Fitting a small binder to an acidic helix on a tail protein

An aspartate sits partway along a helix of our target, a tail protein, with other acidic residues around it and a pair of alanines about a turn further on. Facing it is a helical minibinder of 77 residues.

The target sequence: MTVYTDLFNEAIDDLAATLATITGMRVVFDPEKINPPCVFIDAPSFDAFNYNIVTMNFSVKVVTLGPGNLDGLRNVLSMCAQVLAKNVAVKSGRPGYIPIGGQTFAAYDLSIDVQAQTG

The starting binder: SSRVERLMARMANMIIRKGLSPEAAGDIMEGMFEREGLSPEEVREFERLFERFVEKMPPEEGRQYRETNKELFAQYQ

Modelled complex:
């Protein structure tokens, strides 16, 4: 179990660093700056146990080019598989969409759990 | 400041431990600056520490980190 001094900020940075090891993957934290292909990491929800143990749940959107065609779907599913290969605790994934500049892009919403202790 | 030093140490550790590309490092630094609410002065201090870190890399690699992230740091002039 990972121990953090600045619990949420360090957890976000560690998750981002792990996902950024995927070749060609850009990491985005501001929805105004989403530029596919990328992963967008939103702020987590969390549950606290035993004062110093926290389970964080991150919504991570895997975003690739183009909704509504087989190539777009294959690309986003391939990106999801690459995320799973990084041994992050993905609880679920659901298809979604992200509107950018009047266009809608295919995405997958991944639910990722991170359990950590406060330092 | 001690806060900026801790943030730079965290960034350096992630680069070394994960083997982050220059672009990936930039993505994470940008998020860090925004979430931590660093002032322009604090970002300049971070940039000075970052320069000292990349100077220890092979020259070609250090140049890539420096050039890739030049515009990120310029935003906080």
């Amino acid at each position: 179990m990972t121990v953090y001094t600045d619990l949420f900020n360090e957890a976000i940075d560690d998750l981002a660093a792990t996902l950024a090891t995927i070749t060609g993957m850009r990491v985005v934290f501001d929805p105004e700056k989403i530029n596919p292909p990328c992963v967008f990491i939103d702020a987590p929800s969390f549950d606290a146990f035993n004062y110093n143990i926290v389970t964080m749940n991150f919504s991570v959107k895997v975003v690739t080019l183009g909704p509504g065609n087989l190539d777009g779907l294959r690309n986003v599913l391939s990106m999801c598989a690459q995320v799973l290969a990084k041994n992050v605790a993905v609880k679920s994934g659901r298809p979604g969409y992200i509107p950018i500049g009047g266009q809608t892009f295919a995405a997958y919403d991944l639910s990722i759990d991170v359990q950590a202790q406060t330092g | 400041s001690s806060r900026v030093e801790r943030l730079m140490a965290r960034m350096a550790n992630m680069i070394i431990r994960k083997g982050l590309s220059p672009e990936a490092a930039g993505d994470i630094m940008e998020g860090m600056f925004e979430r931590e609410g660093l002032s322009p002065e604090e970002v300049r201090e971070f940039e000075r520490l970052f320069e000292r870190f990349v100077e220890k890399m092979p020259p070609e690699e250090g140049r890539q980190y420096r050039e890739t992230n030049k515009e990120l740091f310029a935003q906080y002039q």

All the structures and outcomes here come from computer modelling, and none is a measurement. Each variant makes one or more swaps in the binder and is compared with the parent sequence, meaning the best design so far.

Binder Arg10 forms salt bridges with target Glu10 and Asp13, while binder Glu23 grazes target Arg26. What is your call on arginine 10 to histidine with glutamate 23 to tyrosine: keep, cut or indifferent?

Prediction: cut, as modelled binding is far worse. No reliable complex emerges. A shorter, mostly neutral histidine probably cannot replace those salt bridges, though the tyrosine may share the blame.

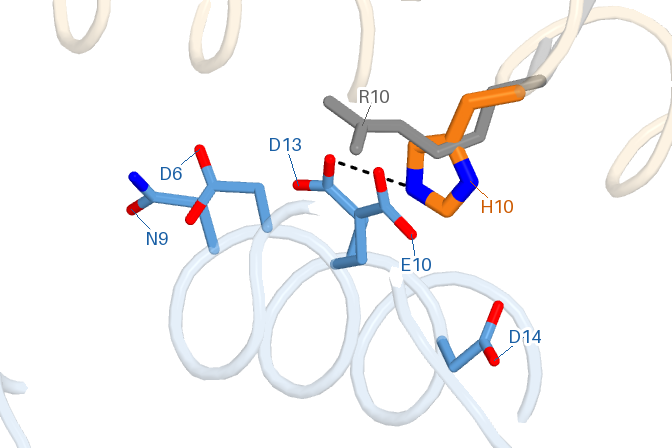
Arginine 10 to histidine near target Glu10, Asp13 and Asp14, with the old side chain in gray, the new one in orange and target residues in blue. Each close-up shows one of several predicted models, with close polar atoms joined by dashes; the text counts only contacts that most of the models share.

Consider arginine 35 to leucine. This arginine, on the binder's second helix, rests against target Ile12 and pairs with Asp13. Does the swap raise, lower or preserve predicted binding?

Prediction: it lowers it sharply, leaving the binder's placement uncertain. Leucine is hydrophobic enough for Ile12 but has no charge to offer Asp13, which may explain the loss.

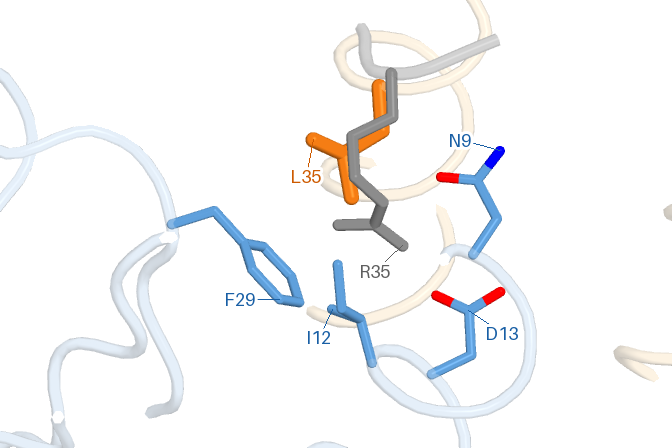
Arginine 35 to leucine beside target Ile12 and Asp13.

Binder Leu20 sits in a loop, against target Ala17. Would leucine 20 to phenylalanine make a stronger or a weaker candidate?

Prediction: much weaker, it seems, with no dependable docking. Alanine leaves the target's helix backbone close to the surface, and a rigid ring may be too bulky to fit there.

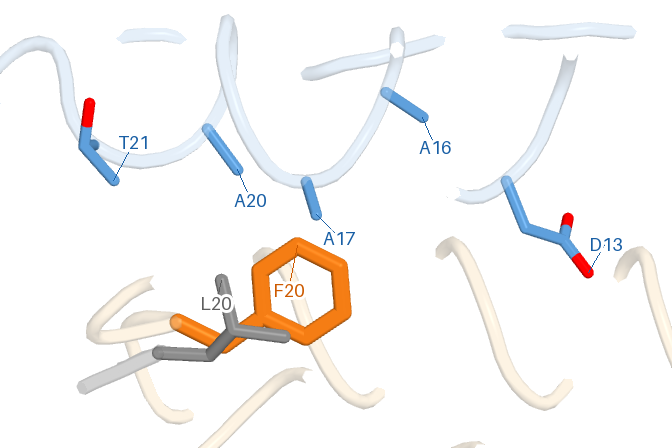
Leucine 20 to phenylalanine near target Ala16, Ala17 and Thr21.

Suppose we introduce alanine 25 to valine in the binder's second helix and glutamate 47 to glutamine in its third. Neither old residue keeps steady contact with the target. What happens to modelled binding?

Prediction: it likely improves, and this becomes the parent sequence. The new residues make no steady contact either, so the interface does not explain the gain, and neither swap can be singled out.

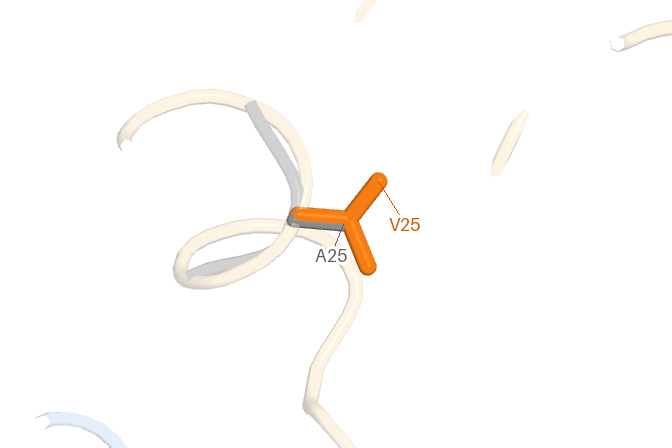
Alanine 25 to valine, with no target residue close enough to draw.

Binder Asp27 forms a salt bridge with target Arg26 and lies against Val27, hydrogen bonding to its backbone. Is aspartate 27 to proline harmful to predicted binding?

Prediction: yes, very, and the parent sequence stays. Proline only skims target Val27 and Phe29, although binder Glu30 now leans on target Lys33. The likely cost is the lost polar grip on the target's strand, perhaps compounded by proline distorting the binder's helix.

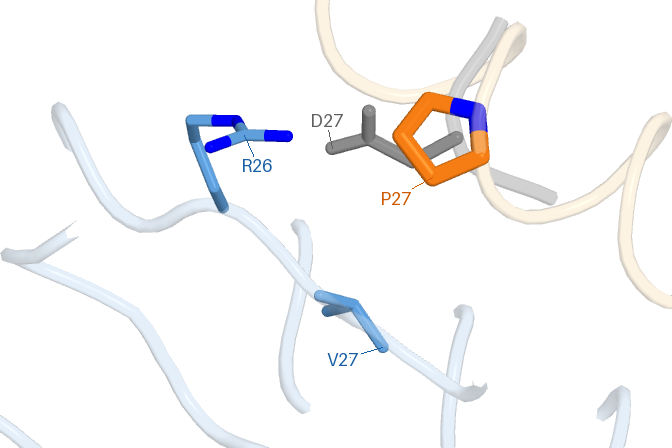
Aspartate 27 to proline beside target Arg26 and Val27.

Ile16, in the binder's first helix, has no lasting target contact. If isoleucine 16 to leucine were the only difference, would predicted binding remain the same?

Prediction: yes, about the same, so the swap is not adopted. Leucine also stays clear of the target, while binder Lys18 picks up contact with target Thr21. Exchanging similar side chains away from the interface plausibly changes little.

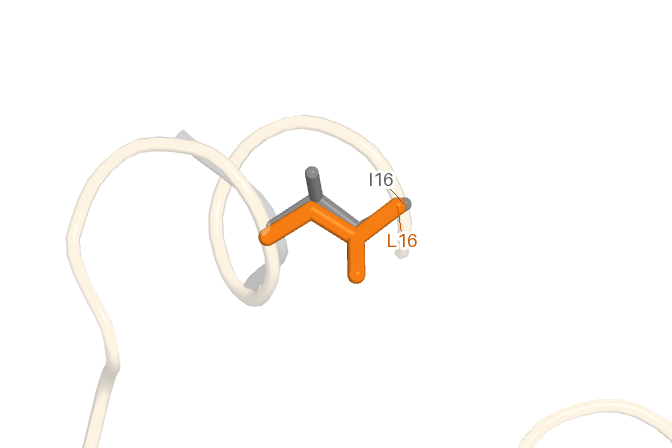
Isoleucine 16 to leucine, with no target residue within drawing range.

Binder Glu36 sits close to target Asp6, another negative charge. For glutamate 36 to tyrosine, is it keep, cut or indifferent?

Prediction: keep; modelled binding improves and we have a new parent sequence. Tyrosine lies against target Asp6 and Asn9 and hydrogen bonds to Asp13. Binder Arg10 trades target Asp13 for Asp14 and gains a hydrogen bond to the Glu10 backbone, while binder Lys18 settles against target Ala17. Replacing repulsion with useful contact probably accounts for the gain.

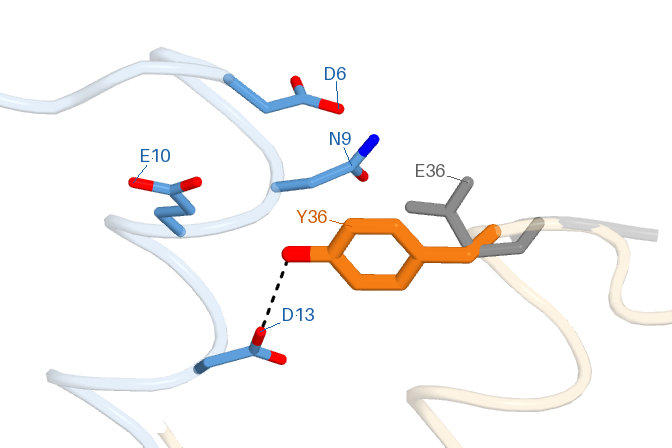
Glutamate 36 to tyrosine among target Asp6, Asn9 and Asp13.

Take arginine 35 to tyrosine. The binder's arginine now hydrogen bonds to target Asn9, including its backbone, besides meeting Ile12 and Asp13. Does predicted binding rise, fall or hold?

Prediction: it falls steeply, and the model cannot place the binder with confidence. Tyrosine offers bulk and a hydroxyl, but apparently neither substitutes for a flexible, positively charged chain.

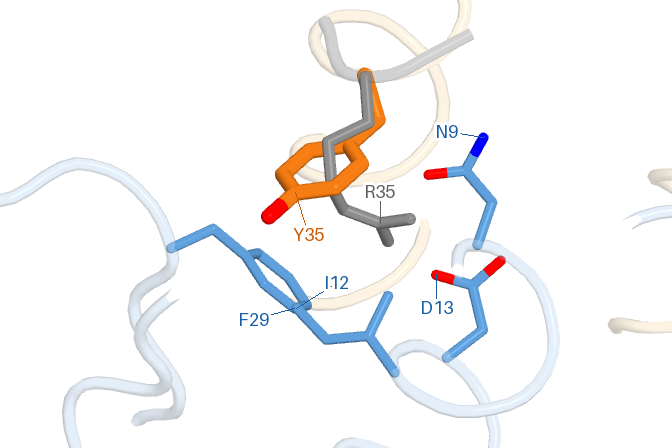
Arginine 35 to tyrosine near target Asn9, Ile12 and Asp13.

With the same contacts to target Asn9, Ile12 and Asp13 in play, would arginine 35 to glutamine be a stronger or a weaker candidate?

Prediction: far weaker, it appears, again without a trustworthy complex. Glutamine is flexible and can donate hydrogen bonds, but it is shorter and neutral. Together with leucine and tyrosine, this suggests the position needs arginine's charge and reach.

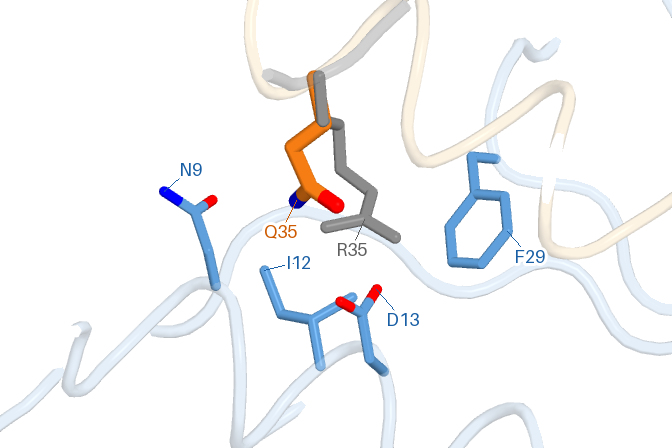
Arginine 35 to glutamine near target Asn9, Ile12 and Asp13.

Arg66, in the binder's fourth helix, has no regular partner on the target. Suppose we make arginine 66 to serine. What becomes of modelled binding?

Prediction: probably little change, and the parent sequence stands. Serine finds no partner either. A positive charge seems to matter little when it pairs with nothing on the target.

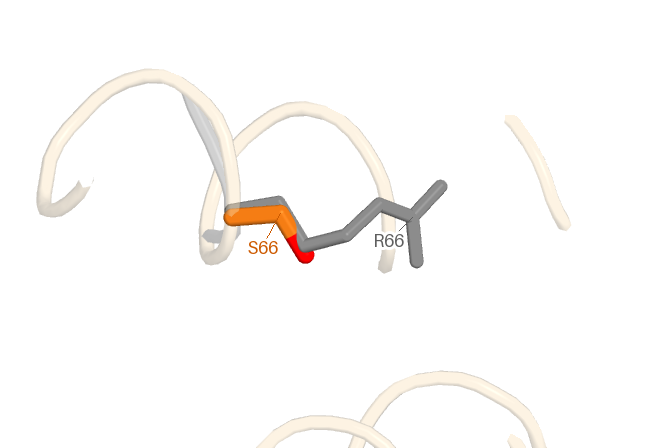
Arginine 66 to serine, with no target residue near enough to show.

Binder Met14 touches target Ala17, and binder Glu30 forms a salt bridge with target Lys33. Is methionine 14 to valine, together with glutamate 30 to tyrosine, detrimental in the model?

Prediction: yes, markedly. Valine still reaches Ala17 and tyrosine lies against Lys33, but the salt bridge is gone. Binder Leu20 gains target Thr21, while binder Lys18 loses Ala17 and Thr18. Either the missing charge pair or a shift of the first helix could be responsible.

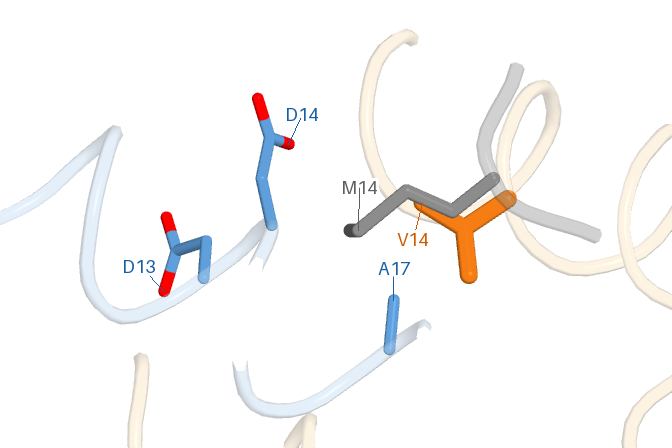
Methionine 14 to valine near target Asp13, Asp14 and Ala17.

Binder Asp27 holds target Arg26 and Val27, and binder Met32 rests against target Asp13. With aspartate 27 to tyrosine and methionine 32 to histidine as the only differences, would predicted binding stay level?

Prediction: no, it drops a long way, and no convincing arrangement remains. Tyrosine cannot form the salt bridge to Arg26, a plausible cause, but the histidine's effect cannot be separated.

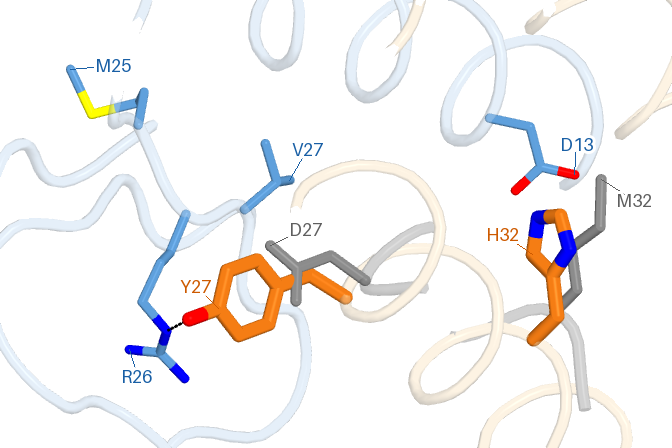
Aspartate 27 to tyrosine and methionine 32 to histidine, with target Asp13, Arg26 and Val27.

Now combine aspartate 27 to serine with arginine 35 to tyrosine. The binder's aspartate pairs with target Arg26, and its arginine with target Asp13. Keep, cut or indifferent?

Prediction: cut; expected binding is much poorer and the docking is unreliable. The tyrosine swap is already very costly alone, so this says little about serine.

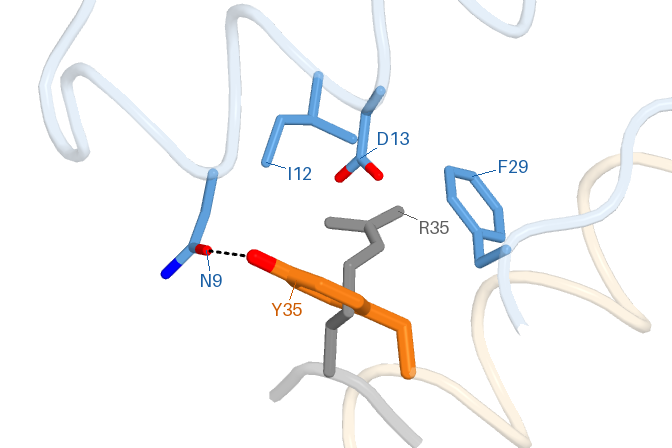
Arginine 35 to tyrosine beside target Asn9, Ile12, Asp13 and Phe29.

Consider arginine 10 to tyrosine, glycine 31 to phenylalanine and tyrosine 36 to histidine. The arginine bridges target Glu10 and Asp14, the glycine brushes target Phe29, and the tyrosine meets target Asp6, Asn9 and Asp13. Do these swaps raise, lower or preserve modelled binding?

Prediction: they lower it greatly, and the complex is no longer well defined. Lost charge at position 10 and crowding at position 31 are both candidates, though no swap is isolated.

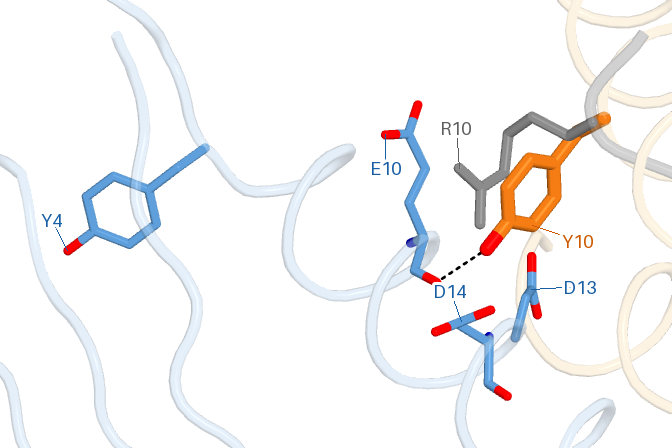
Arginine 10 to tyrosine near target Glu10, Asp13 and Asp14.

Binder Tyr36 touches target Asp6, Asn9 and Asp13, while Pro40 and Gln64, in the binder's third and fourth helices, have no steady contacts. Would tyrosine 36 to arginine, proline 40 to lysine and glutamine 64 to glutamate make a stronger or a weaker candidate?

Prediction: stronger, it seems, and all three enter the parent sequence. Arginine forms salt bridges with target Asp6 and Asp13 and still lies against Asn9. That charge match is an appealing explanation, but the other swaps may contribute even though they stay off the interface.

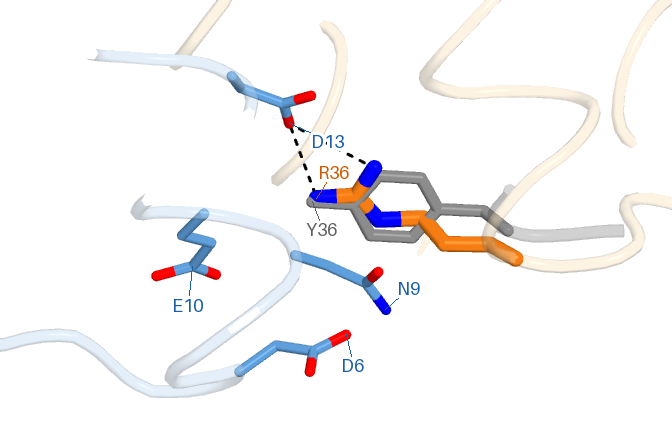
Tyrosine 36 to arginine among target Asp6, Asn9 and Asp13.

Suppose we introduce alanine 24 to lysine and arginine 36 to phenylalanine. The binder's alanine just reaches target Ala20, and its arginine pairs with target Asp6 and Asp13. How does predicted binding respond?

Prediction: it probably weakens a great deal, with no credible fit found. Phenylalanine offers the aspartates neither arginine's charge nor tyrosine's hydroxyl, and the long lysine might also crowd Ala20.

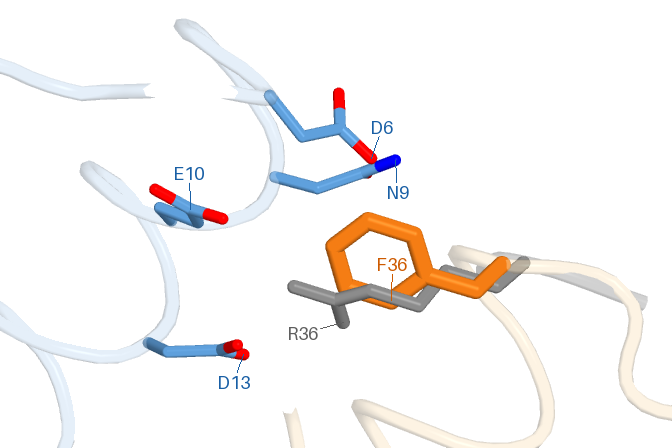
Arginine 36 to phenylalanine, laid onto the earlier design's pose, near target Asp6, Asn9 and Asp13.

Binder Arg6 hydrogen bonds to target Thr5 and pairs with Glu10. Binder Glu23 grazes target Arg26, and binder Arg36 bridges target Asp6 and Asp13. Is the combination of arginine 6 to isoleucine, glutamate 23 to tryptophan and arginine 36 to histidine damaging to predicted binding?

Prediction: yes, severely. Isoleucine loses touch with the target, while tryptophan and binder Asp27 press against target Arg26. Histidine keeps contact with target Asn9 and hydrogen bonds to Asp13. The added packing apparently cannot repay the lost salt bridges, though the blame cannot be divided.

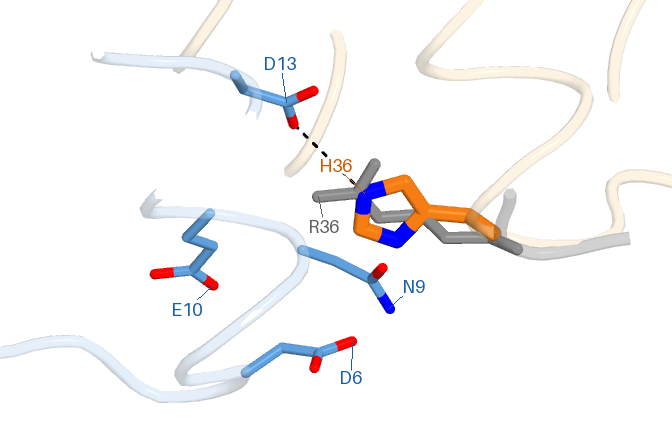
Arginine 36 to histidine near target Asp6, Asn9 and Asp13.

Binder Arg10 lies along target Glu10, hydrogen bonds to its backbone and forms salt bridges with Glu10 and Asp14. If arginine 10 to asparagine were the only change, would modelled binding remain the same?

Prediction: no, it decreases substantially. Asparagine hardly reaches target Glu10, binder Lys18 loses target Thr21, and binder Met32 loses target Asp13. This swap stands alone, so it is the clearest sign that position 10 needs length and positive charge, in keeping with the histidine and tyrosine variants.

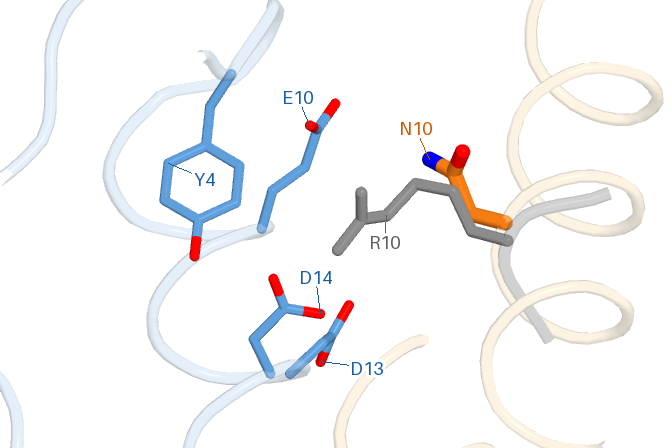
Arginine 10 to asparagine near target Glu10, Asp13 and Asp14.

The best design overall carries Val25, Arg36, Lys40, Gln47 and Glu64. It is predicted to bind far better than the starting binder, with a confidently modelled interface.

Its sequence: SSRVERLMARMANMIIRKGLSPEAVGDIMEGMFERRGLSKEEVREFQRLFERFVEKMPPEEGREYRETNKELFAQYQ

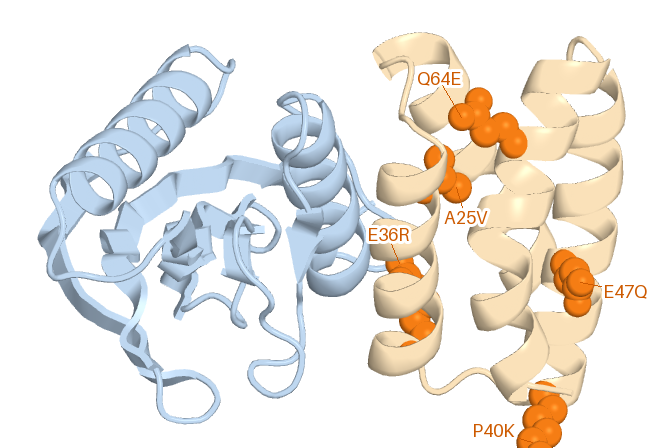
The whole final complex, with the target in pale blue, the binder in pale orange and the side chains that differ from the start as orange spheres.

The predictions favor long, positive side chains facing this target's acidic helix. Binder Arg35 at target Asp13 and binder Arg10 at target Glu10 and Asp14 have the firmest support. Binder position 36, facing target Asp6 and Asp13, does better with tyrosine than glutamate, and the best design has arginine there. Binder Arg6 adds a pairing with target Glu10, though it is never tested alone.

Toward the target's strand and the loop beyond, the favored charge reverses: binder Asp27 meets target Arg26 and the Val27 backbone, and binder Glu30 meets target Lys33, with much of the evidence coming from combined swaps. Around target Ala16 and Ala17, the best design keeps the aliphatic binder residues Met14, Leu20 and Ile28, with Lys18 hydrogen bonding to target Thr18. The predictions argue against an acid beside target Asp6, a bulky ring at binder position 20, proline at position 27, and giving up an interface salt bridge for a neutral side chain.